Q: What surface of the target does the binder cover?

A: The target is a family 2 glycosyl transferase from Chloroflexota. The minibinder lies across an exposed strand, neighbouring loops and a helical stretch, where hydrophobic patches sit among charged side chains, many of them arginines. All structures and effects described here are computed predictions, not measurements.

Q: These are the starting sequences.

Target: MTRIVRNDNPRVSIGLPVYNGQHYLRQALDSLLSQTFHDFEVIISDNASDDATPEICRKYAAHDARIRYVRHDVNRGASWNFNYVFGLARGVYFKWHAHDDMLEPTFLERCVAALDHSPRVVLAFSRTRVVDPDGNTLYTYDERLRTDSPRASIRFHDLICVGHPCFQVFGVIRADVLRRTPLIGAYVPSDRILLARLGLLGAFYEAPEHLFISRRHPTQSVRAAKLRARAAWFDPANEGKIVMPHFRTLYEYIKAIRETPLPPDEARRCYGALLHWIAADLNWARLGNDVVHAARQLSRRALRRIRALNSTTIARRNSL

Binder: GLELFRLGDKRYLLYSSELDVFFTIKYNEKTRDYRLTLVDDPSLMWPQDTFDDLMRFAEKYFG

The two are predicted to dock like this:
């Protein structure tokens, strides 16, 4: 029995931001199309790919009416593309899907069932199997955060203080809850900050099966993270600004607590979790490094001003 | 190459000269495993059952 879903109000919108995804995109799309839950749309947002990505997307869209393909004239960056594709979503539930990830057949069915069952659940996800580029298992990720707790402060604490790879950002999320967040910002680590906000807004459900398949190359992932971190310090858009990315994170966590209606007791516990965050896993050292970088930027500005003053003084004396 | 610095009981800092990055290594009592975490991006983490497994993994990919 084949279920055909061609309506204006799908239950789930899957947003697939992509840039040069030709190597893995077919596998990602096939895993979505083979889901046991059928009432969804896929919105592919192509950030001006210059490989075979447009040809692949057009072929899939021609063969399945649930797939919408949008191609942009210029690459506007990943965070923009993530937020843009969410802006097109029509579903009551939303899922970001990376072009190189895959789902086991029951992922959507399990997540939608959990969201339908419990209004307090805002995000549904599963355990993760991490694979290399060839699809061989590197490891499974089995740590469970207390994101199912009835207490917002416990969910927030674990999301900020316990090390985790942020796989939950690719979960199935209530679209109206996600709209109440700033989404994905153009700063690192905006995905972790978003998860912390979602944890304040409601509980997460995690299916015990490994239904999410994350594709990773450990060396390349580190190289990409290094390039992003370097770009944050040396990005021309940040010219003339003091760049303090870890203080930005602290600020965003404070803002999340202040902007979420919480009982005063829970708000106090969230600030306690934030103090724990400062002490945990060298975060105090990262904050200190921000200060060192800010001091270097101020010293460079002072030297430029001194050079400019000396040039002006020399020119004035020469004209006399 | 890899340089290991002890920070405390079952807590270390690992430097990769090949990639010019730092990792933290911490034992997780709940999962009874070691976690290798990139300092600059804590979402990049690799759980390994033993310290020896972790060091072999780090040598293979970051050494």
């Amino acid at each position: 029995m084949t279920r055909i879903v061609r309506n204006d109000n799908p239950r789930v919108s899957i947003g697939l931001p992509v840039y040069n995804g030709q190597h893995y995109l077919r596998q990602a799309l096939d895993s979505l199309l083979s889901q046991t839950f059928h009432d969804f749309e896929v919105i592919i947002s192509d950030n001006a790919s210059d490989d075979a990505t447009p040809e692949i997307c057009r072929k899939y869209a021609a063969h399945d009416a649930r797939i919408r393909y949008v191609r942009h004239d210029v690459n506007r960056g990943a965070s923009w593309n993530f937020n843009y594709v969410f802006g097109l979503a029509r579903g009551v539930y939303f899922k970001w899907h990376a072009h190189d990830d895959m789902l086991e057949p029951t992922f959507l069915e399990r997540c939608v069932a959990a969201l339908d069952h419990s209004p307090r659940v805002v995000l549904a996800f599963s355990r993760t199997r991490v694979v290399d580029p060839d699809g061989n298992t590197l490891y499974t990720y089995d740590e469970r955060l207390r994101t199912d707790s009835p207490r917002a402060s416990i969910r927030f604490h674990d999301l900020i203080c316990v090390g985790h790879p942020c796989f939950q950002v690719f979960g199935v999320i209530r679209a109206d809850v996600l709209r109440r967040t700033p989404l994905i910002g153009a700063y690192v680590p905006s995905d972790r900050i978003l998860l912390a906000r979602l944890g304040l807004l409601g509980a997460f459900y995690e299916a015990p099966e490994h239904l999410f398949i994350s594709r990773r190359h450990p060396t390349q992932s580190v190289r990409a993270a290094k390039l992003r971190a370097r770009a944050a310090w040396f990005d021309p858009a940040n010219e003339g600004k003091i760049v303090m990315p870890h203080f930005r994170t602290l600020y965003e966590y404070i803002k999340a607590i202040r902007e979420t209606p919480l009982p005063p007791d829970e708000a106090r516990r969230c600030y306690g979790a934030l103090l724990h965050w400062i002490a945990a896993d060298l975060n105090w050292a990262r904050l200190g490094n921000d200060v060192v970088h800010a001091a270097r930027q101020l010293s460079r500005r002072a030297l430029r001003r001194i050079r400019a003053l000396n040039s002006t003084t020399i020119a004035r004396r020469n004209s006399l | 190459g890899l340089e290991l610095f002890r920070l405390g009981d079952k807590r270390y800092l690992l430097y990769s000269s090949e990639l010019d990055v730092f990792f933290t290594i911490k034992y997780n009592e709940k999962t009874r495993d070691y976690r290798l975490t990139l300092v600059d991006d804590p979402s990049l983490m690799w759980p390994q059952d033993t310290f020896d497994d972790l060091m072999r993994f780090a040598e293979k990919y970051f050494g």

How are the designs compared?

A: Each is judged against the baseline, the best design so far. Residues numbered up to 63 belong to the binder, and those above 100 to the target.

Q: What happens with L19A, D20L, K26H and P42K?

A: The design ranks far lower, with no reliable placement on the target. In the baseline, loop residue Leu19 rests against Thr219, Val222 and Arg223, and Lys26 pairs with Asp281. Alanine probably covers less surface and histidine offers less charge, while Lys42 could be repelled by Arg192 and Arg286.

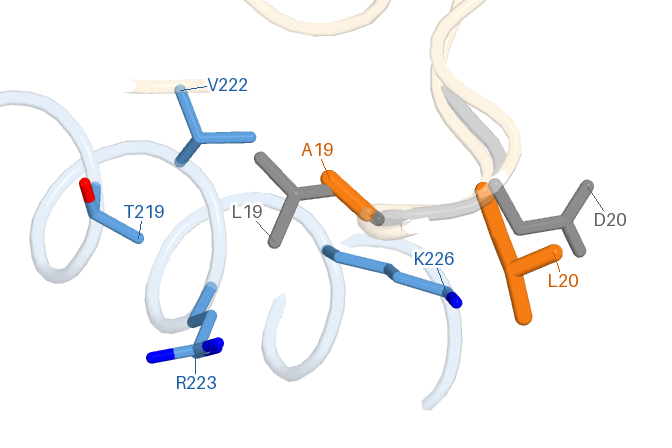
L19A and D20L on the baseline pose near Thr219, Val222, Arg223 and Lys226, with old side chains gray, new ones orange and target residues blue. Each close-up shows one of several predicted models, with close polar atoms joined by dashes; the text counts only contacts that most of the models share.

Q: And L13I, M45Q and Y61H?

A: These are expected to reduce affinity. Strand residue Met45 touches Tyr141, Gly163, His164 and Pro165. Glutamine hydrogen-bonds to the Gly163 backbone but loses His164 and Pro165, a plausible cost of turning polar. His61 keeps the tyrosine's contacts, and Ile13 gives up a marginal one with Leu282.

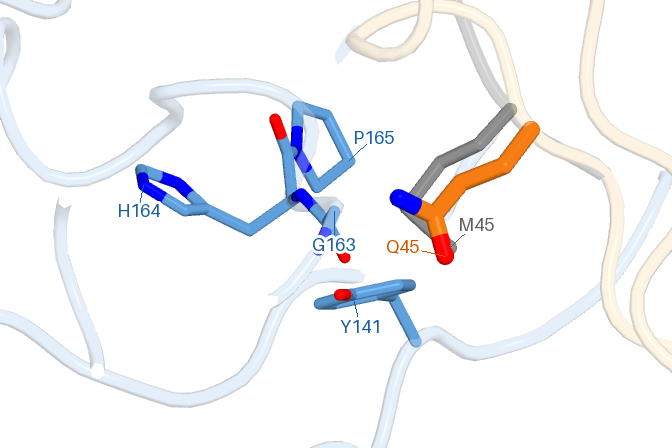
M45Q beside Tyr141, Gly163, His164 and Pro165.

Q: What about T31K, S43L, M45L and Y61V?

A: Binding is predicted to be severely impaired, and the binder's position becomes uncertain. Ser43 and Met45 both lie against Pro165, where branched leucines may fit poorly. Valine also removes the helix's Tyr61 ring from Pro218, and Lys31 replaces a threonine touching Glu143. No single culprit can be identified.

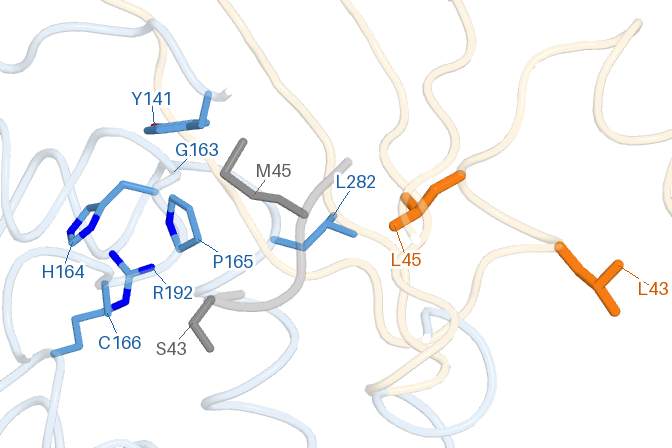
M45L and S43L on the baseline pose near Tyr141, His164 and Pro165.

Q: How do F23Y, K26R and Y61H fare?

A: They rank much lower, without a dependable complex. Phe23 sits on Val222, where an added hydroxyl might be hard to bury. Arg26 retains the charge that pairs with Asp281, and His61 keeps its contacts in the earlier design, so the size of the drop is unexplained.

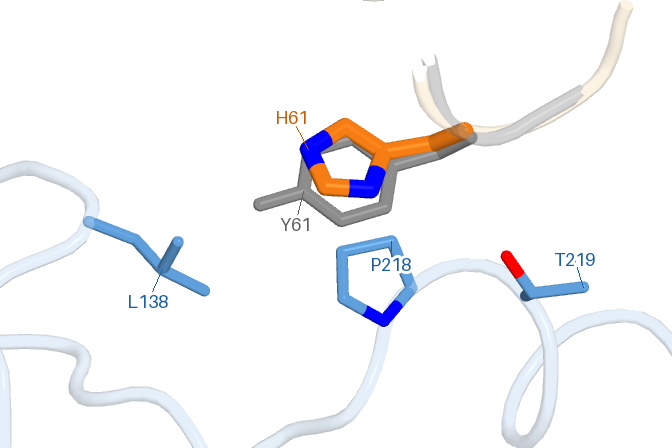
Y61H on the baseline pose with Leu138, Pro218 and Thr219.

Q: What do R35H, D41Y and W46Q do?

A: A large reduction in affinity is expected, with no credible binding arrangement. The mutations remove the charges behind two salt bridges, Arg35 to Glu143 and Asp41 to Arg228. They also take away the Trp46 ring that spans Tyr139, Pro218 and Val222, which glutamine is unlikely to replace.

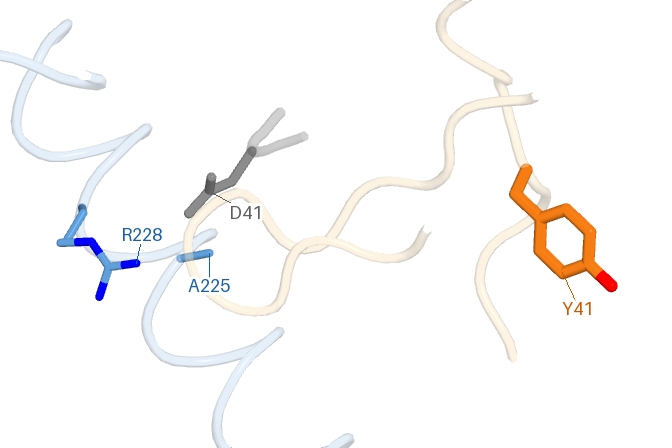
D41Y on the baseline pose near Ala225 and Arg228.

Q: And D20Q, K26L and V39G?

A: This design ranks far below the baseline and finds no convincing position. Leucine cannot reproduce the Lys26 salt bridge to Asp281, and Gln20 removes a negative charge near Lys226. Val39 binds Arg286 through its backbone, which glycine retains but may make too flexible.

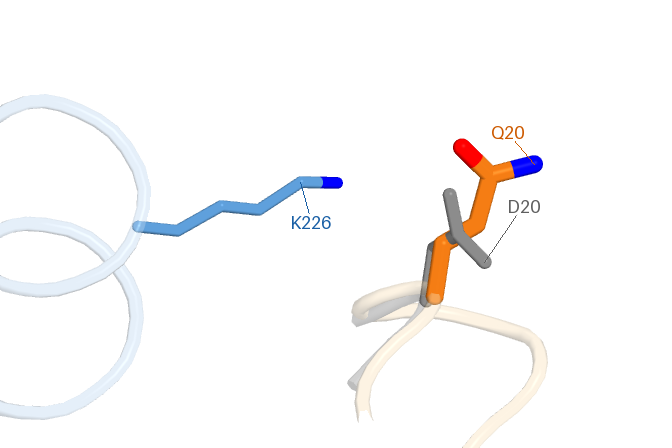
D20Q on the baseline pose beside Lys226.

Q: What follows from V39I, D41Y, P47A and Y61G?

A: They are predicted to impair binding greatly, leaving the complex unresolved. Ile39 is conservative, but Tyr41 forfeits the charge facing Arg228, and Ala47 offers Tyr139 less surface than proline. Gly61 strips a ring from Pro218 and may also weaken the binder's helix.

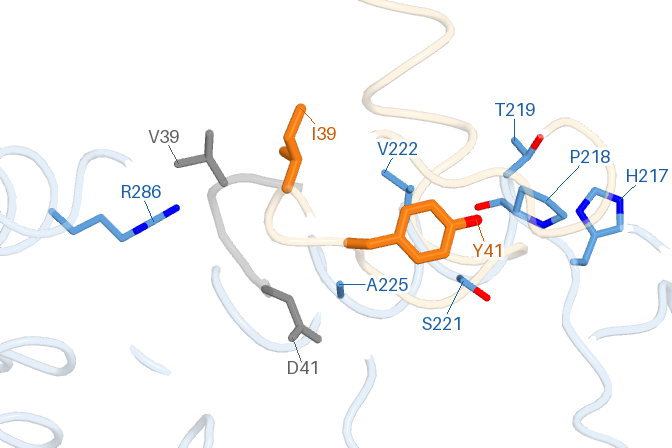
D41Y and V39I on the baseline pose near Ser221, Val222, Ala225 and Arg286.

Q: How about D41A, L44M, M45I and F57D?

A: The ranking falls steeply, and no trustworthy complex emerges. Aspartate puts a charge where the helix's Phe57 meets Pro218, which is probably costly. Ala41 cannot pair with Arg228, while the other mutations reshape the strand lying against Ser221 and Pro165.

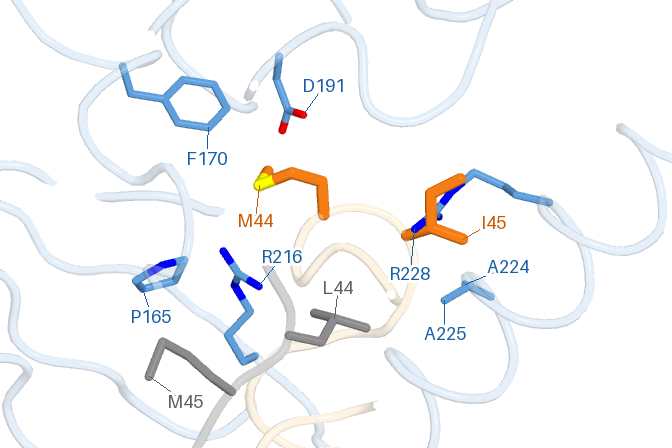
L44M and M45I on the baseline pose near Pro165, Arg216 and Ala225.

Q: What is the effect of T31A, L38V and Y61W?

A: Predicted affinity is essentially unchanged, so the baseline stays. Trp61 keeps the Pro218 contact and backbone hydrogen bond to Thr219, and also reaches Asp132, Leu138 and His217. However, the shorter Val38 only grazes Val222, Ala31 loses Glu143, and Met45 loses Gly163. Gains and losses may cancel.

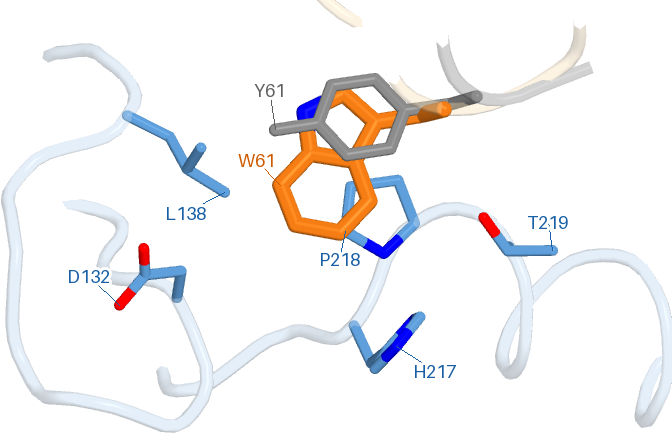
Y61W among Asp132, Leu138, His217, Pro218 and Thr219.

Q: And L13E, D20N and L38Y?

A: These are expected to reduce affinity sharply, and the binder has no well-defined placement. Strand residue Leu38 nestles against Val222, where tyrosine may be too bulky. Glu13 brings a charge near hydrophobic Leu282, and Asn20 removes one near Lys226.

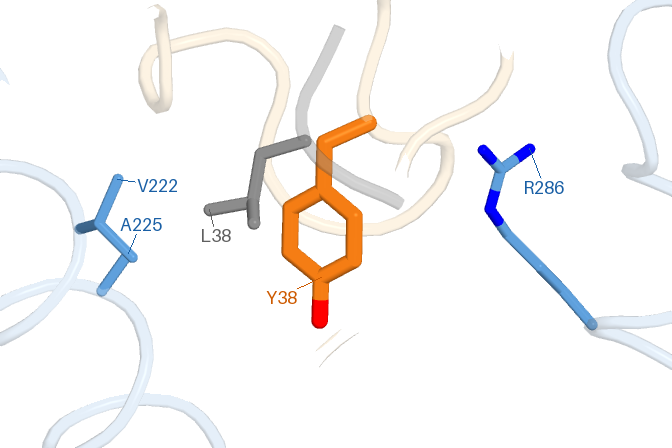
L38Y on the baseline pose near Val222, Ala225 and Arg286.

Q: What happens with D33E, P47I and Q48K?

A: The design ranks much lower, with its docking uncertain. Of these strand residues, only Pro47 has a steady target contact, with Tyr139, so the contacts explain little. Lys48 adds positive charge to a binder facing an arginine-rich surface, but its role is not isolated.

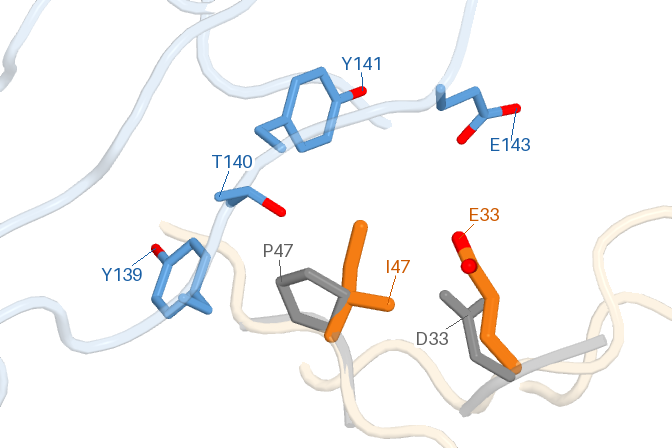
P47I and D33E on the baseline pose near Tyr139, Tyr141 and Glu143.

Q: What about K30R, D40E and P47I?

A: They are predicted to improve binding greatly, and this design becomes the baseline. In the loops, Lys30 sits near the like-charged Arg146, whereas Arg30 pairs with Glu143. Asp40 has no steady partner, but the longer Glu40 forms a salt bridge with Arg230. Ile47 touches Tyr141 as well as Tyr139. Nearby, Leu44 gains Arg216 and Val222, while Trp46 trades Val222 for Arg216. Since P47I also appears in the preceding design, its companions evidently matter, and the credit belongs to the set.

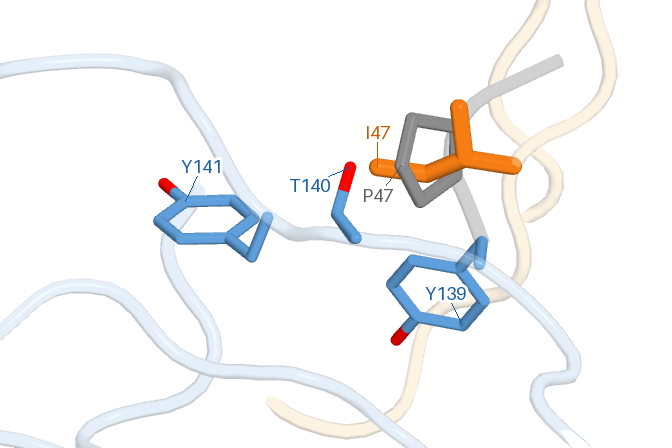
P47I beside Tyr139, Thr140 and Tyr141.

Q: How do E18Q, R32E, D33Q and L54I fare?

A: They are expected to enhance affinity and are carried into the new baseline. Gln18, in a loop, just brushes Thr219 and Arg223, and the other three make no steady target contact, so the effect may be indirect. Arg35 and Gln48 gain hydrogen bonds to the backbones of Gly163 and Leu138, respectively. Trp46 returns from Arg216 to Val222, and Thr31 loses Glu143.

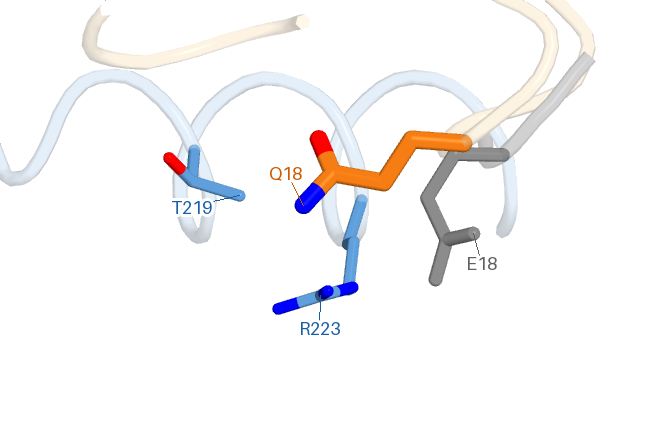
E18Q near Thr219 and Arg223.

Q: And L19Y, L38V, M45Q and I47V?

A: This combination ranks far lower and yields no reliable complex. Tyr19 may crowd the helical surface around Val222, while the valines shorten side chains that reach Val222 and the target's Tyr139 and Tyr141. Gln45 again puts a polar group where methionine meets His164 and Pro165.

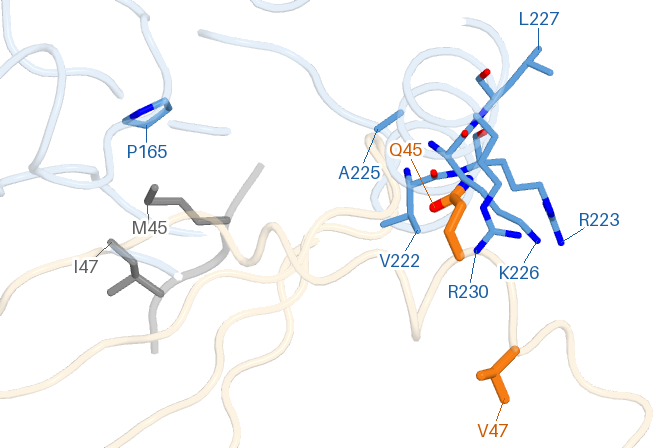
M45Q and I47V on the baseline pose, with target residues including Pro165, Val222 and Lys226.

Q: What do V21Q, P42R and Q48F do?

A: They are predicted to impair binding. Unlike the loosely touching proline, Arg42 forms a salt bridge with Asp281 and hydrogen-bonds to the Ile160 backbone, but it approaches the like-charged Arg192. Gln21 loses valine's contact with Lys226, Phe48 loses the bond to Leu138, and Asp20 switches from Arg230 to Lys226. These costs apparently outweigh the new bonds.

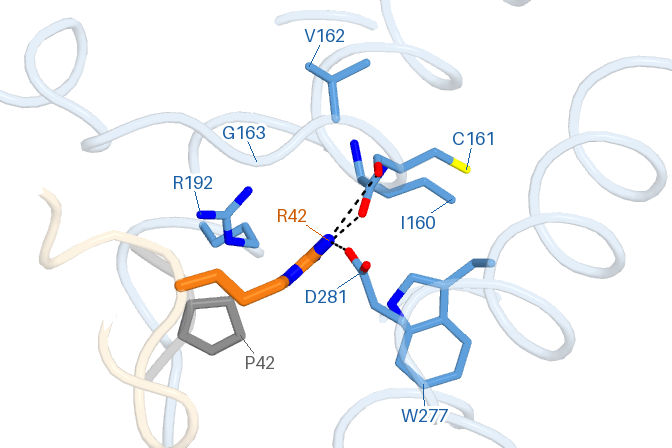
P42R near Ile160, Arg192 and Asp281.

Q: What about R35S, E40Q and M45Y?

A: Expected affinity drops substantially, and the binder's placement is unclear. Ser35 and Gln40 lack the charges for the salt bridges to Glu143 and Arg230. A rigid tyrosine may also fit against His164 and Pro165 less readily than flexible methionine.

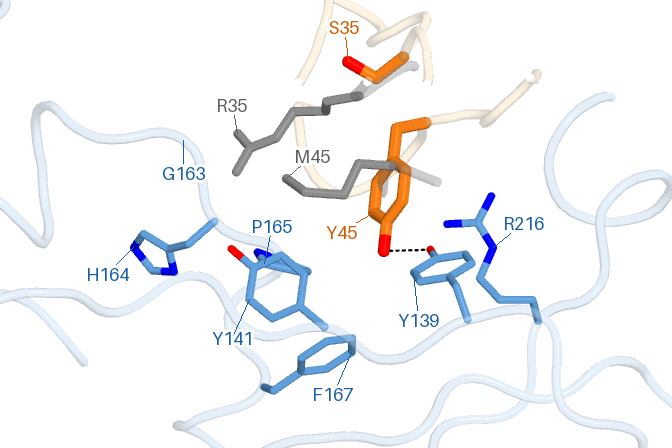
M45Y and R35S on the baseline pose near Tyr141, Gly163, His164 and Pro165.

Q: Which design is best overall?

A: The one combining K30R, D40E and P47I with E18Q, R32E, D33Q and L54I. It ranks far higher than the start and has a confidently predicted interface.

Its sequence is: GLELFRLGDKRYLLYSSQLDVFFTIKYNERTEQYRLTLVEDPSLMWIQDTFDDIMRFAEKYFG

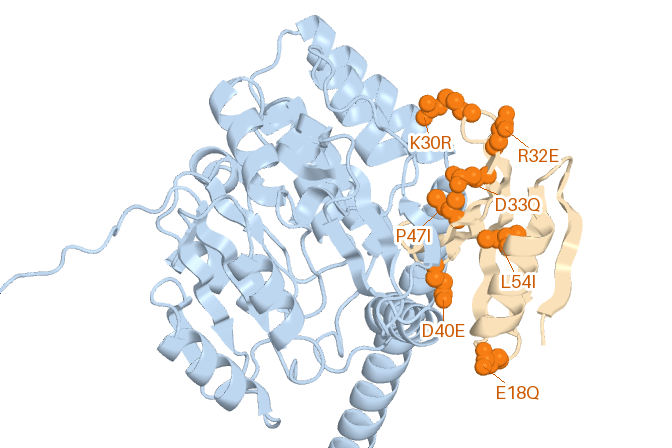
The final complex, with the target pale blue, the binder pale orange and side chains that differ from the start as orange spheres.

Q: What does this target want from a binder?

A: The predictions favor hydrophobic coverage of the target's Pro218, Thr219 and Val222. Leu19, Val21, Leu38 and Leu44 supply aliphatic surface, while Phe23, Trp46, Phe57, Tyr61 and Phe62 supply rings, with tryptophan apparently tolerated at 61. They also favor flexible, nonpolar Met45 against His164 and Pro165, and Ile47 against Tyr139 and Tyr141.

Around this core, the favored design matches charges, with Arg35 facing Glu143 and both Asp20 and Glu40 facing Arg230. Gln48 adds a hydrogen bond to the Leu138 backbone.

The predictions argue against polar replacements in the hydrophobic core, removal of paired charges, and positive charge at position 42 near Arg192. Every design replacing Lys26, Asp41 or Met45 also ranks lower. Because mutations always come in groups, these are inferred preferences rather than proven effects of single residues.